Tuning a nanobody against a hemerythrin-like protein

The target is a bacterial hemerythrin-like metal-binding protein: MAIQWDQSLSVGIDEIDNQHKELFSRVNALLDACNQGKGKQVVGEIIDFLGDYVVTHFGAEERYMQQYGYPDYDAHKAMHDGFIDSFSELKKKFESEGPGIQLVLLTNRTVVDWLINHIGNTDKALGGFLKTKM

The starting binder is a nanobody: QVQLVETGGGLVQPGGSLRLSCTASGFTVSSYVMTWYRQAPGKQRELVAVIQDYNGFTNYTDSVRGRFTISRDNTKNMVYLQMNSLKPEDTAVYYCNVIGNDSWGQGTQVTVSS

In silico complex, binder last:
């Protein structure tokens, strides 16, 4: 399933919205590679590419939260940390089982569904706060 | 208007269990990240648990991991904290909240002593 960023997902901060678009692009690259039957090495490189950017993006949001004294920093970071753990488990399962339908199902549940919900609830709250400070 | 009412606290012996409840009004708990915090005397309020009921995503502070479980009942618009294997250091006032809300309820006192 390809995911598409649209304006309903905007959090009102350009840097964060652009990073969300990049995340969606990298998730789509993973889903596309699996659907095209790409081999383990290619899919593994895409998983790493996505994971590196998740860390970069979460770091950027956390720096905004610290810079402006976001009251819900601890809860927001706990969601990020929980996702990192879940993504690590997805990567371990990929390493043991290779690409295939199970990886596609895990990506949709662990990454796609989480990102949409996180953006729509948690990141929008951050965006609303940041707009009052910037 | 957002309101959160915590109940279920009490006095319990070390190793005992309690289940805290949080009744929410003014919003739907299933649509937001819900939290439990606690504040011991003389200490800052600290995060205990967080839930976003999307594929079972929860997280916990390290001192309670494996002992406490956050959950929710969407039909009753309630959030729970099941606390097992309670220790004296878990003694605190416990508060639930929703991300983005600055207002705190009265909380519910949990006291763990012999």
């Amino acid at each position: 399933m390809a995911i598409q960023w649209d304006q309903s997902l905007s959090v009102g901060i350009d840097e964060i919205d652009n990073q969300h678009k990049e995340l969606f692009s990298r998730v789509n690259a993973l889903l596309d590679a699996c659907n095209q039957g790409k081999g383990k090495q290619v899919v593994g490189e895409i998983i790493d590419f996505l994971g590196d950017y998740v860390v970069t993006h979460f770091g950027a949001e956390e720096r905004y939260m610290q810079q402006y004294g976001y009251p819900d920093y601890d809860a927001h970071k706990a969601m990020h940390d929980g996702f990192i753990d879940s993504f690590s488990e997805l990567k371990k399962k990929f390493e043991s089982e290779g690409p295939g339908i199970q990886l596609v199902l895990l990506t949709n549940r662990t990454v796609v569904d989480w990102l949409i919900n996180h953006i729509g609830n948690t990141d929008k709250a951050l965006g609303g706060f940041l707009k009052t400070k910037m | 208007q957002v309101q959160l009412v915590e109940t279920g606290g009490g006095l319990v012996q070390p190793g005992g269990s309690l289940r805290l409840s949080c009744t929410a009004s003014g919003f739907t708990v299933s649509s937001y990240v819900m939290t439990w915090y606690r504040q011991a005397p003389g200490k800052q309020r600290e995060l205990v648990a967080v839930i976003q009921d999307y594929n079972g995503f929860t997280n916990y502070t390290d001192s309670v991991r494996g002992r406490f479980t956050i959950s929710r009942d969407n039909t009753k618009n309630m959030v729970y904290l099941q606390m097992n294997s309670l220790k004296p250091e878990d003694t605190a006032v416990y508060y639930c909240n929703v991300i983005g809300n600055d207002s705190w309820g009265q909380g519910t006192q949990v006291t763990v002593s012999s």

The site comprises the target's loop residues Y70 and D72 and helical residues from D74 to G82 and from W114 to A125. Numbering is sequential along each chain, not by an antibody scheme. All structures and binding changes here are computed, with nothing measured at the bench. Each step mutates the baseline, the best design so far.

The first step is Q52R in the binder's CDR2, where Q52 lies against the target's M79 and hydrogen-bonds to its N117. The binder bearing Q52R is predicted to underperform the baseline. No reliable pose emerges, perhaps because arginine is too long for this space.

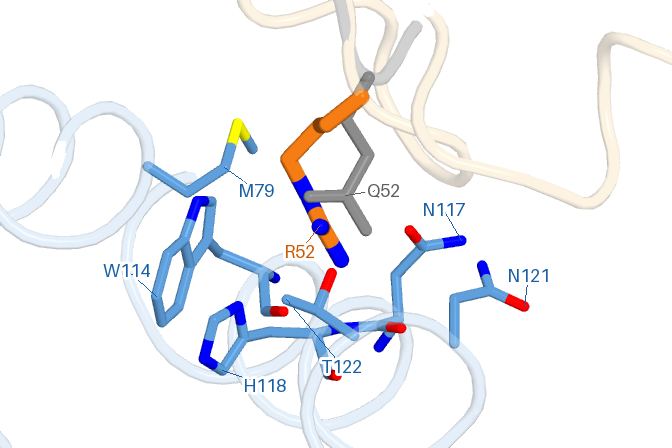
Q52R overlaid on the earlier pose near target M79 and N117, with the old side chain gray, the new one orange and target residues blue. Dashes in these pictures mark polar contacts in a single prediction; a bond that most other predictions lack is treated as absent in the text.

Next, V50L enlarges a CDR2 valine that rests on the target's M79. In the model, V50L renders the binder less sticky toward the target. Its placement becomes uncertain, so the extra carbon may not fit.

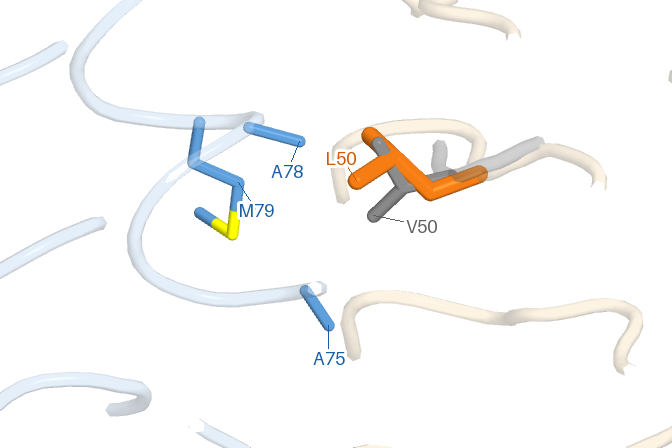
V50L beside target A75, A78 and M79.

F57P replaces a CDR2 ring that lies on the target's W114. Modelling F57P suggests better binding, and it enters the baseline. The proline makes no consistent target contact, while the binder's V50 gains one with A75. Proline restricts the backbone and may favor a useful loop shape, though the contacts alone do not explain the gain.

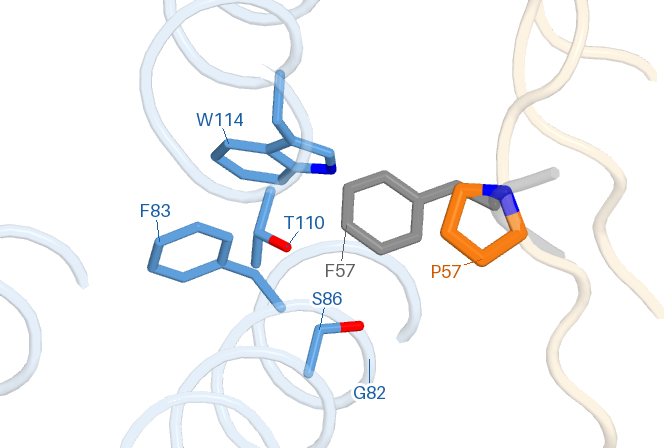
F57P near target G82, F83 and W114.

The following step pairs V33G in CDR1 with G100N in CDR3. V33 touches the target's M79, and the backbone of G100 hydrogen-bonds to its D72. With both mutations, predicted binding is sharply down, and the model cannot settle on a pose. Losing a nonpolar contact or replacing a flexible glycine could each be responsible.

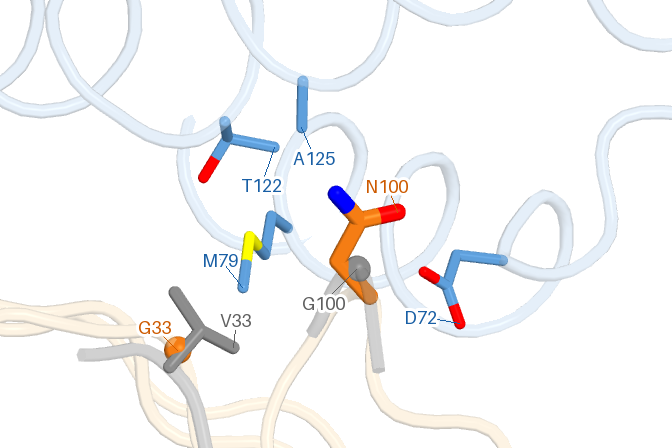
V33G and G100N with target D72, M79 and T122.

Y32N and V33L come together in CDR1, where Y32 has no lasting target contact and V33 meets the target's M79. With these in place, binding is expected to be stronger, and both are kept. N32 and the backbone of L33 hydrogen-bond to the target's N121, while the leucine spans M79 and T122. The binder's V50 also reaches A78, and its D53 gives up a bond to N121. CDR1 seems to gain both polar and nonpolar anchoring, but neither mutation can be credited alone.

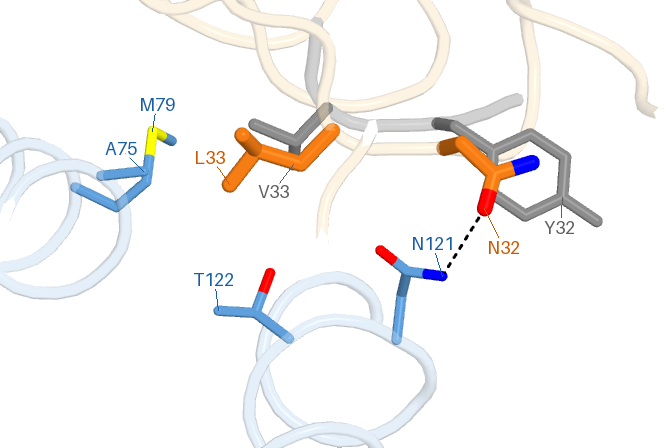
Y32N and V33L near target M79, N121 and T122.

V50T alters a valine that now touches the target's A75, A78 and M79. The binder bearing V50T is predicted to fall far short of the baseline, and has no dependable pose. Threonine is about the size of valine, so the likely cost is a hydroxyl against a nonpolar patch.

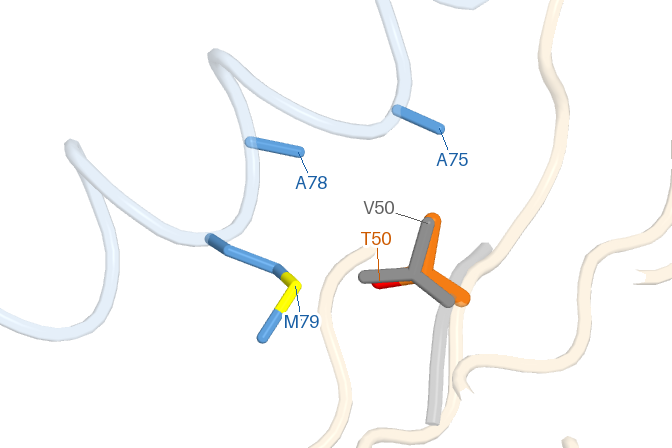
V50T facing target A75, A78 and M79.

G100S adds a small side chain where the CDR3 backbone bonds to the target's D72. In the prediction, G100S renders the binder much less sticky. The pose is unresolved, as it was with the pair containing G100N. This position may need glycine's backbone freedom or lack room for a side chain.

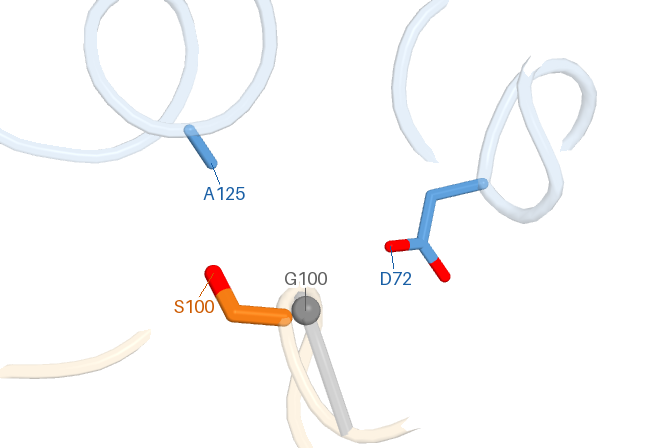
G100S overlaid on the earlier pose, near target D72 and A125.

L33F puts a ring in place of the CDR1 leucine, which touches the target's M79 and T122 and bonds to N121 through its backbone. Modelling L33F suggests much poorer binding. No convincing complex forms, probably because a rigid ring is too bulky here.

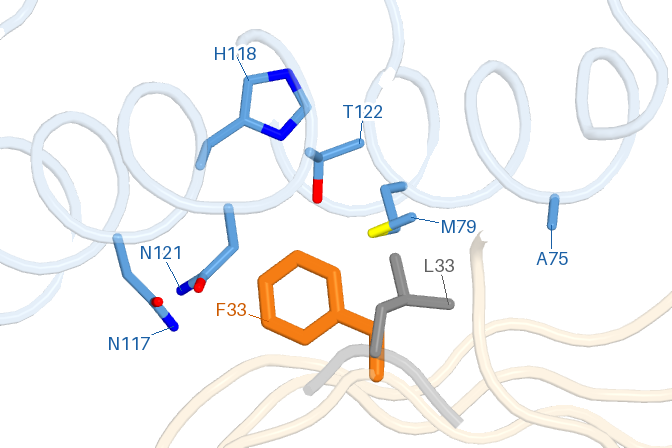
L33F among target M79, N121 and T122.

V50L returns on the current baseline, where the valine contacts the target's A75, A78 and M79. Computed binding is steeply down, again without a trustworthy pose. Leucine is nonpolar too, so size or shape is the probable obstacle on both backgrounds.

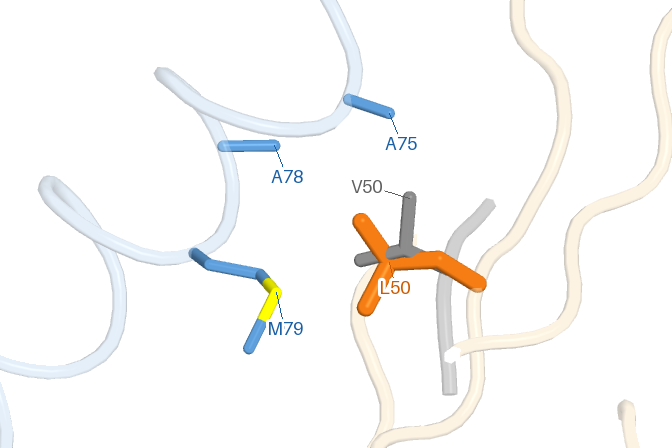
V50L against target A75, A78 and M79.

Q52N and I99V each shorten a side chain by one carbon. Q52 now touches the target's M79 and hydrogen-bonds to W114, while I99 in CDR3 lies on D72 and T122. With this pair in place, predicted binding is far weaker. The binder cannot be placed with confidence; either residue may fail to reach its partners.

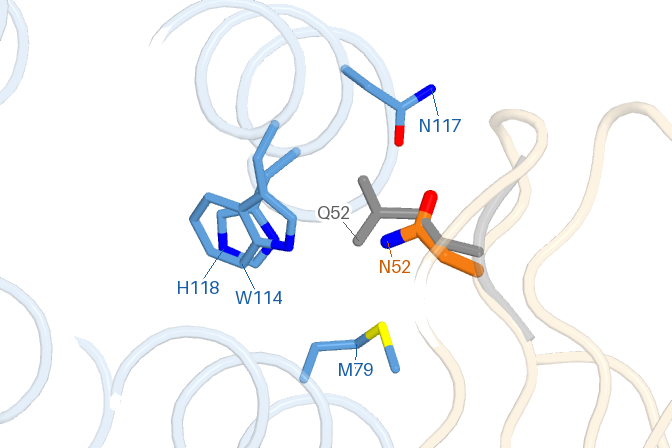
Q52N near target M79, W114 and N117.

V50E brings a charge to the position facing the target's A75, A78 and M79. The binder bearing V50E is expected to do far worse than the baseline, and its pose is undefined. Burying a carboxylate on nonpolar residues is costly, and the target's nearby D74 may repel it.

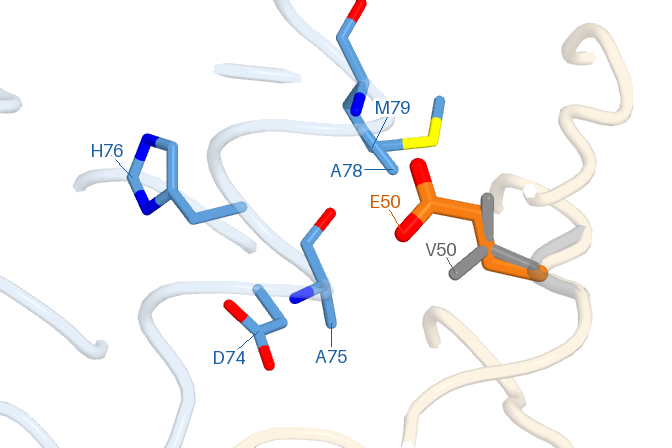
V50E overlaid on the earlier pose, beside target D74, A75, A78 and M79.

I99L moves a branch in the side chain resting on the target's D72 and T122. As modelled, I99L renders the binder less sticky. Leucine keeps both contacts, but the binder's L33 loses its backbone bond to N121, and V50 leaves A75 and A78, while D53 regains its bond to N121. The altered shape appears to shift the binder's seating.

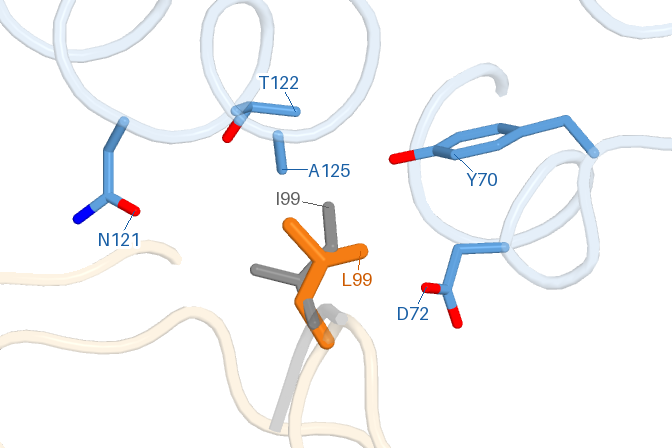
I99L near target Y70, D72 and T122.

D53Y replaces a CDR2 aspartate that lies against the target's N117. Modelling D53Y suggests far poorer binding. The model finds no firm pose, possibly because the large ring crowds the target's helix.

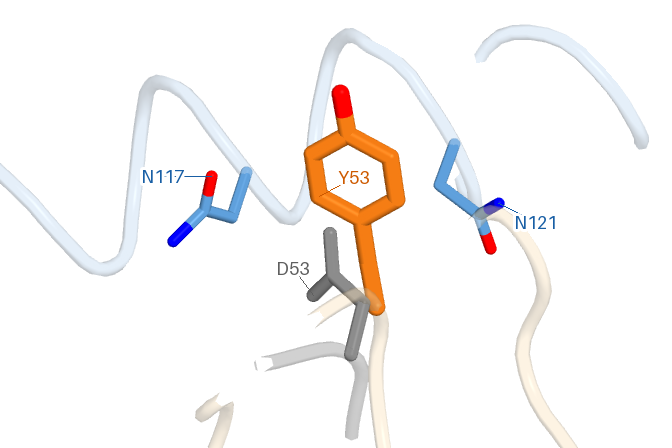
D53Y beside target N117 and N121.

D53N turns the same aspartate, next to the target's N117, into an amide. Predicted binding is sharply up, and D53N joins the baseline. N53 touches N117 and N121 and hydrogen-bonds to the N117 backbone, while the binder's Q52 gains a bond to the W114 backbone. Asparagine keeps aspartate's size but sheds its charge and can donate a hydrogen bond, which plausibly suits a backbone carbonyl.

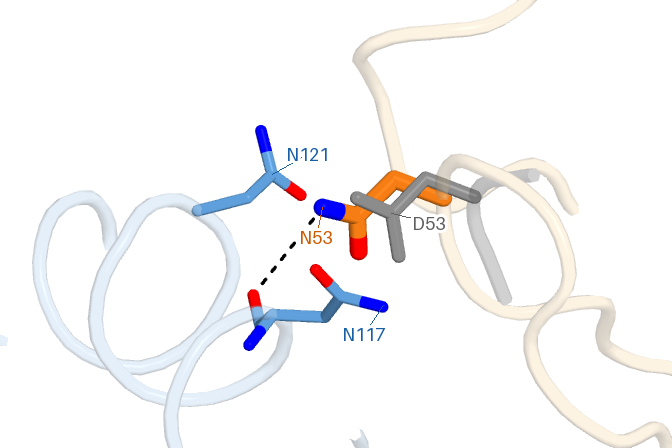
D53N beside target N117 and N121.

N53L and I99Y are made together. N53 holds the contacts just described, and I99 lies on the target's D72, T122 and A125. With both in place, computed binding is far weaker. Y99 adds hydrogen bonds to the target's Y70, H76 and T122 backbone, but L53 has no stable contact. The binder's S31, N32 and L33 all lose their bonds to N121, although N32 still touches it and now bonds to N117 and T122. The new contacts apparently cannot offset the disrupted network, and the mutations' effects cannot be separated.

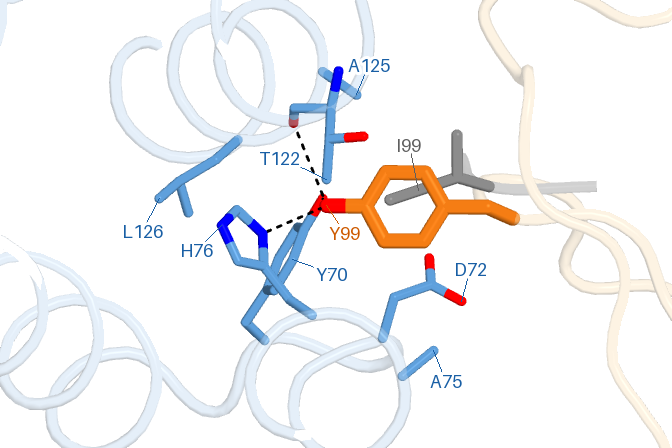
I99Y among target Y70, D72, H76 and T122.

The best design carries Y32N, V33L, D53N and F57P, and is predicted to bind far better than the start: QVQLVETGGGLVQPGGSLRLSCTASGFTVSSNLMTWYRQAPGKQRELVAVIQNYNGPTNYTDSVRGRFTISRDNTKNMVYLQMNSLKPEDTAVYYCNVIGNDSWGQGTQVTVSS

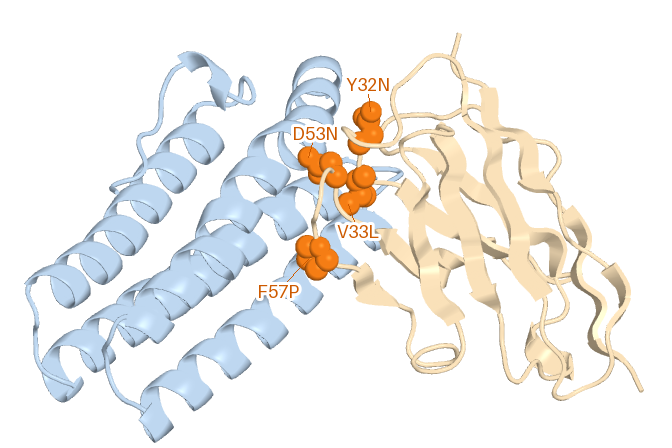
The final complex, with the target pale blue, the binder pale orange and the side chains changed from the start as orange spheres.

The predictions favor a binder that fits closely around the target's M79 and hydrogen-bonds along its W114 to N121 stretch. Around M79, they favor leucine at binder position 33, valine at 50 and glutamine at 52. The target's N121 takes bonds from N32 and the backbones of S31 and L33, while the small neutral amide of N53 engages the N117 backbone. At the edges, isoleucine at 99 covers D72, T122 and A125, and glycine at 100 offers its backbone to D72. Proline is preferred over phenylalanine at 57 and touches W114 in the final model. The binder's L47, Y54 and N59 also contact the target but were never varied.

The predictions argue against aromatic bulk at 33 or 53, a larger, polar or charged residue at 50, arginine at 52, leucine at 99 and a side chain at 100. Added contacts are no advantage in these models when the bonds around the target's N117 and N121 are disrupted.